Researcher: A phenylalanine in a loop near the end of our target, proteasome assembly chaperone 3 from the Asgard group, meets several residues of a nanobody's CDR3.

Target: MEEPTLNTSLEVDGQKYHITAVFLENAVSIFIYDETPRLGTLAISVPGTDIMQASTLYVTGSSDAHFVRMLGERFATRIRKLVLLSISLKEISNELVMKIMQKTEQLLFEEKNEK

Starting nanobody: QVQLVESGGGPVEAGGSLRLSCAASGRSLDDYSMAWFRQAPGKEREFLSVLRWSDGSTSIADSVKGRFTMSRDPAKITVYLQMNGLKPEDTAVYYCAARLSFLKLPPNALGGYFDWGQGTQVTVSS

Modeller: That is target F109, numbering each chain sequentially. All structures and binding effects here are computed, not measured. Mutations are always in the binder, and the residues they touch are the target's.

Researcher: The first trial combines L100Q, L103P and G111Y in CDR3. L100 touches target I79 and R80, L103 touches F23 and F109, and G111 grazes F23 and L24. True or false: this should outperform the start.

Modeller: False; predicted binding is far worse, with no reliable pose. Lost hydrophobic packing, a proline-distorted loop or crowding by tyrosine could each contribute.

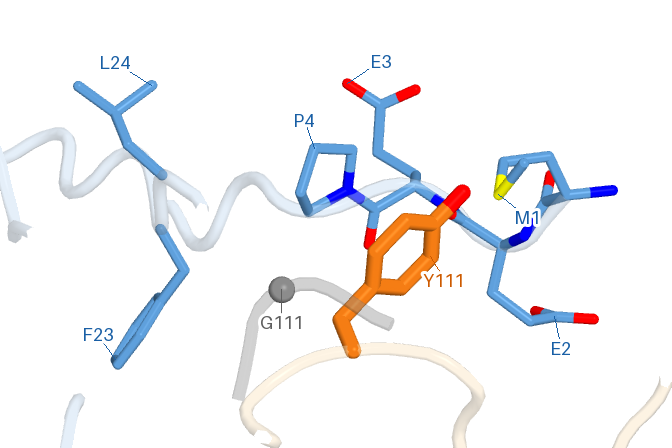
G111Y overlaid on the earlier pose near target F23 and L24, with the old residue gray, the new orange and the target blue. Only one of the repeated predictions is pictured each time, with dashes for its possible hydrogen bonds; the description keeps to bonds found in a majority of the models.

Researcher: D31, in CDR1, forms a salt bridge with target R80, while F102 lies against F109. Do D31L and F102L tighten or loosen the modelled complex?

Modeller: They loosen it greatly, leaving its geometry uncertain. Leucine cannot keep that salt bridge, which is one plausible cause.

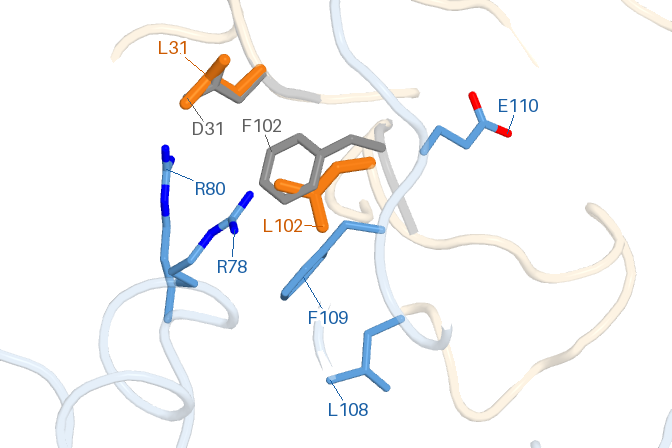
D31L and F102L on the earlier pose, near target R80 and F109.

Researcher: K104 hydrogen-bonds to the target backbone at Q106 and L108; F114 contacts E25, I79 and K81. Do K104R, G111E and F114K weaken the interaction?

Modeller: Yes, sharply, and the prediction finds no dependable placement. New charges near hydrophobic target F23 and I79 may be costly.

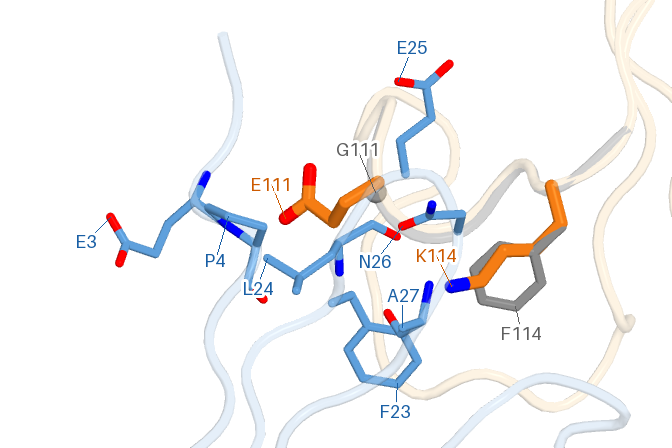
F114K and G111E on the earlier pose, near target F23 and E25.

Researcher: Y32 skims target R80, L105 rests on L6 and F23, and A109 has no lasting contact. Is binding diminished with Y32G, L105Y, A109V and F114L?

Modeller: Yes, predicted binding falls steeply, without a trustworthy pose. Reshaping two hydrophobic contacts may spoil the fit.

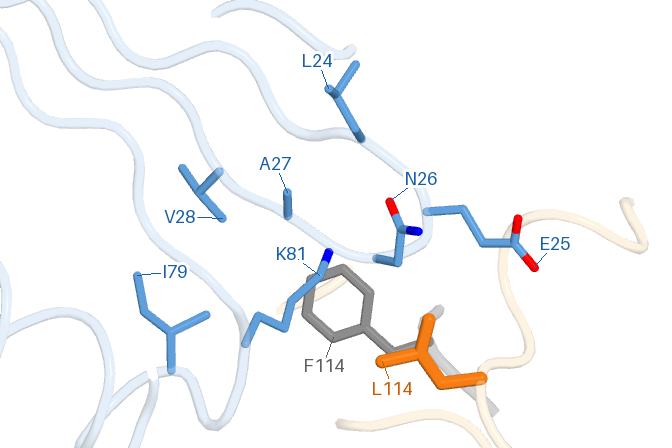
F114L near target E25, I79 and K81.

Researcher: Characterise L100F, F102I, K104N and Y113F. The first three alter contacts around target I79 and F109; Y113 only brushes E25.

Modeller: Severely impaired binding is predicted, with contacts unresolved. CDR3 may fit poorly, but no single mutation can be blamed.

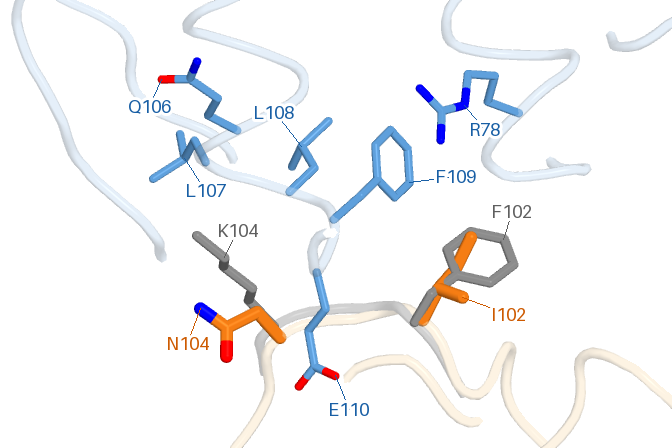
K104N and F102I on the earlier pose, near target L108 and F109.

Researcher: True or false: L105F, beside target L6 and F23, with Y113W, near E25, should outperform the start.

Modeller: False; it is expected to bind far worse, with no settled pose. Both side chains grow, so crowding is plausible.

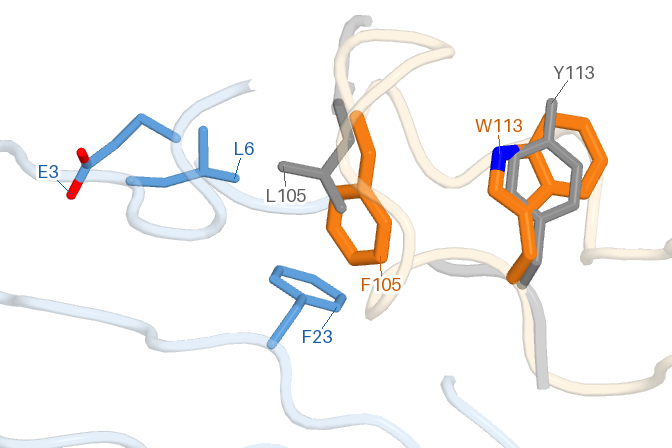
L105F and Y113W on the earlier pose, near target L6 and F23.

Researcher: L100V, F102L and K104L alter contacts around target I79 and F109, and L110Q replaces a leucine touching M1. Tighter or looser?

Modeller: Much looser in the model, with no clear arrangement. The contacts don't single out a cause.

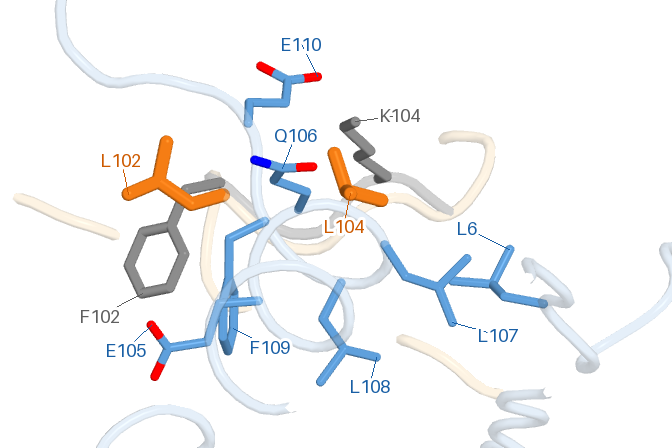
K104L and F102L on the earlier pose, near target L108 and F109.

Researcher: Do L100H and N108D weaken the interaction? L100 leans on target I79 and R80; N108 has no regular partner.

Modeller: Yes, the predicted interaction is far weaker and its pose uncertain. Polar histidine may suit I79 poorly, though the added charge could also matter.

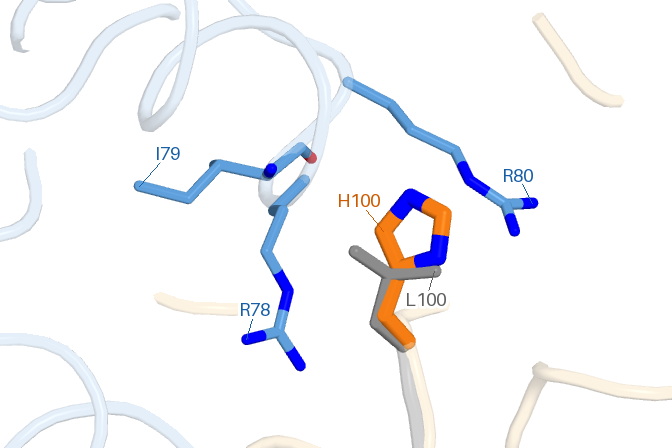
L100H on the earlier pose, near target I79 and R80.

Researcher: Is binding diminished by D31E, L100N, F102T and K104E? The first two positions contact target R80, the others F109 and E110.

Modeller: Yes, heavily, and no credible pose is predicted. Asparagine may sacrifice packing, and glutamate at 104 may repel target E110.

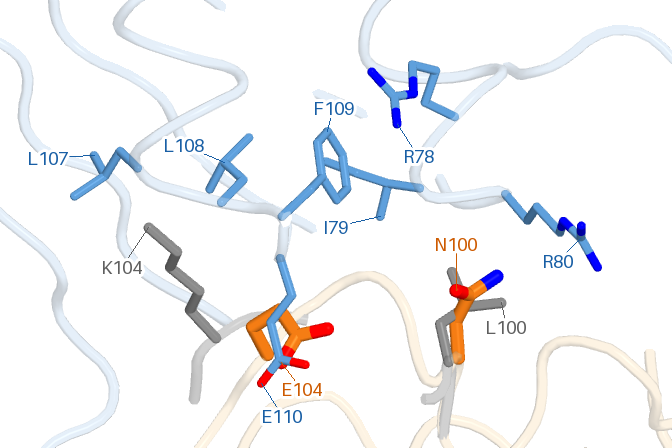
K104E and L100N on the earlier pose, near target I79 and E110.

Researcher: Characterise K104R, N108T and A109N. Of the old residues, only K104 steadily touches the target, along Q106 to E110.

Modeller: Improved predicted binding makes this the best design so far. R104 keeps lysine's hydrogen bonds, adds one to the target's F109 backbone and touches L107. Binder N109 bonds to the E3 backbone and meets P4, while F114 trades E25 for V28. The extra hydrogen bonds probably help, although K104R also appeared in a losing combination.

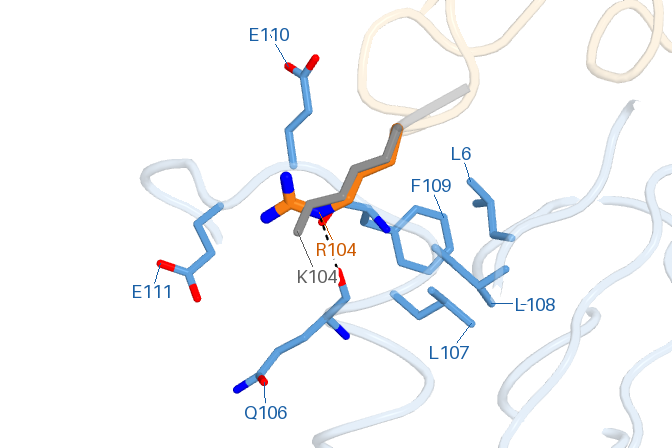
K104R beside target Q106 to E110.

Researcher: Carrying those three forward, add F102D and L110R. F102 touches target F109 and pairs backbones with E110; L110 now lacks a steady contact. True or false: this should outperform the best design so far.

Modeller: True, predicted binding improves, and both mutations stay. D102 keeps both contacts, so the aromatic ring seems dispensable. R110 finds no stable partner, and the contacts don't explain the gain.

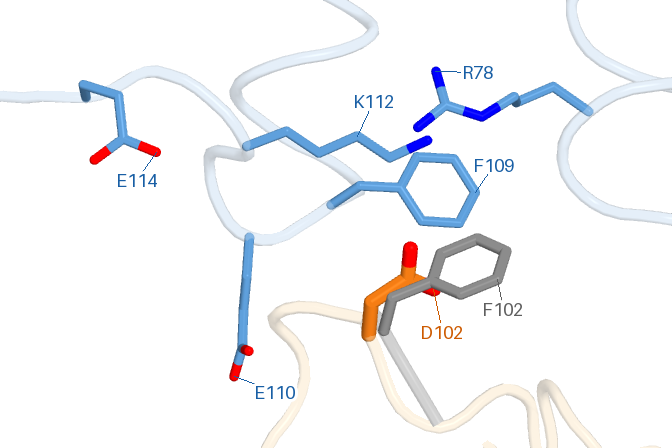
F102D near target F109, E110 and K112.

Researcher: R104 holds the target's backbone, L105 meets P4, L6 and F23, G111 grazes P4, and F114 covers F23, V28, I79 and K81. Do R104D, L105T, G111P and F114Q tighten or loosen the complex?

Modeller: They loosen the modelled complex drastically, leaving no reliable pose. Two hydrophobic contacts turn polar and an acid arrives near target E110, both plausible penalties.

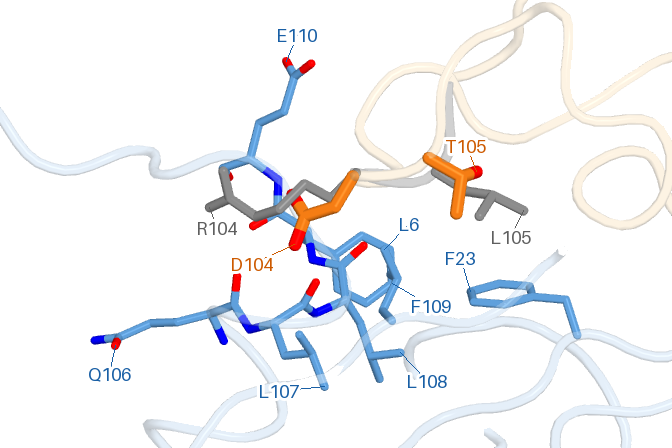
R104D and L105T on the earlier pose, near target F23 and E110.

Researcher: Do Y32F and L103N weaken the interaction? Y32 hardly reaches target R80, while L103 sits among F23, I79 and F109.

Modeller: Yes, predicted binding is far weaker, with placement unresolved. An amide in that hydrophobic cluster is the likelier culprit, though Y32F isn't excluded.

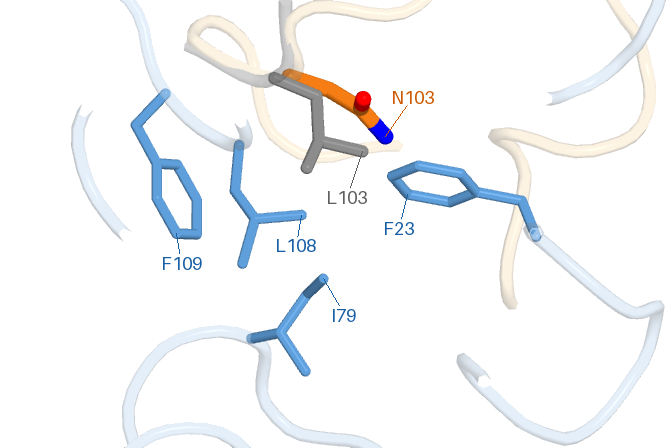
L103N on the earlier pose, among target F23, I79 and F109.

Researcher: Is binding diminished by L100V and N109F? L100 contacts target I79 and R80; N109 bonds to the backbone of E2 and E3.

Modeller: Yes, predicted binding drops, so neither is kept. The new phenylalanine lies along target M1 to P4 without those hydrogen bonds. V100 touches target I79 and F109 but leaves R80. Binder D31 loses its salt bridge, and D102 leaves target F109 and sits near like-charged E110. These costs may outweigh the new packing and a new backbone hydrogen bond from G111 to target K81.

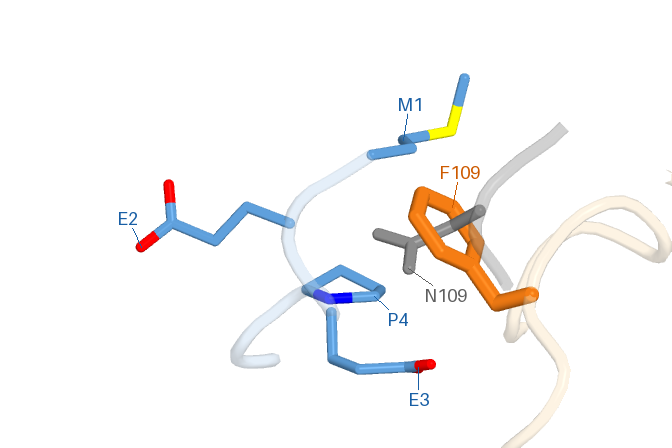
N109F beside target M1 to P4.

Researcher: Characterise M34L, R104T, P107V and G111A. M34 and P107 make no sustained contact, R104 bonds to the target backbone at Q106, L108 and F109, and G111 skims P4, F23 and L24.

Modeller: Improved binding is predicted, and all four are kept. T104 hydrogen-bonds to the target backbone at L107 and L108, and A111 rests on P4, which binder L105 and N109 release. A short hydroxyl side chain and an added methyl may fit snugly, but their effects aren't isolated.

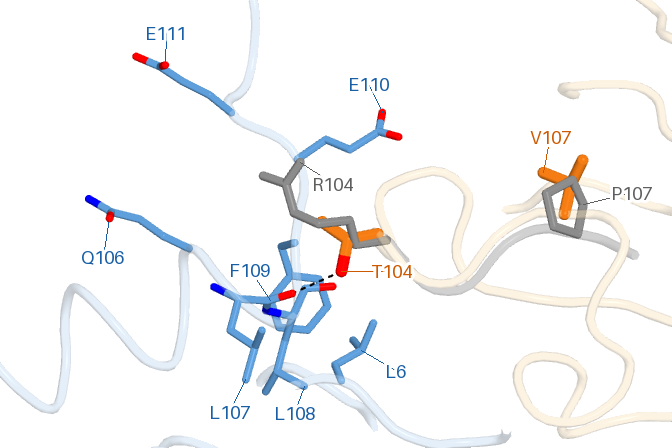
R104T and P107V with target L6 and Q106 to E110.

Researcher: Which design is best overall?

Modeller: That one, with a confidently modelled interface and far better predicted binding than the start. It carries M34L, F102D, K104T, P107V, N108T, A109N, L110R and G111A.

Final nanobody: QVQLVESGGGPVEAGGSLRLSCAASGRSLDDYSLAWFRQAPGKEREFLSVLRWSDGSTSIADSVKGRFTMSRDPAKITVYLQMNGLKPEDTAVYYCAARLSDLTLPVTNRAGYFDWGQGTQVTVSS

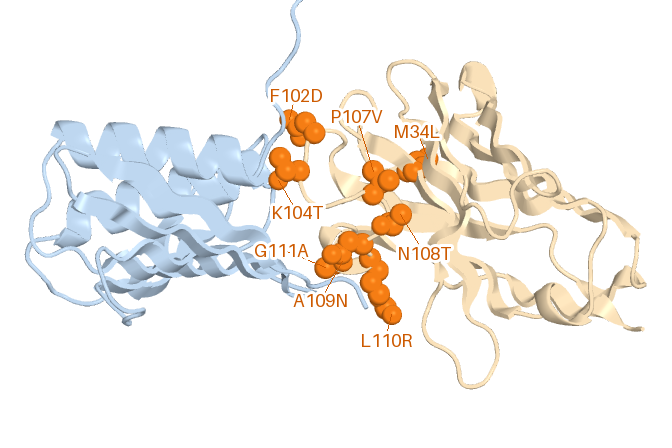
The final complex, with the target pale blue, the binder pale orange and side chains that differ from the start as orange spheres.

Researcher: What does this target want from a binder?

Modeller: The predictions favor hydrophobic binder residues L100, L103, L105 and F114 over target L6, F23, V28, I79 and F109. Around them, they favor binder D31 pairing with target R80, a hydrogen-bond donor such as threonine or arginine at 104, and asparagine at 109 against the target's N-terminal backbone. Position 111 seems best kept small, while 102, which hydrogen-bonds through its backbone, accepts aspartate.

They disfavor polar or resized replacements in the hydrophobic group, acids at 104 and loss of the R80 salt bridge. Since every trial combines mutations, each preference remains an inference.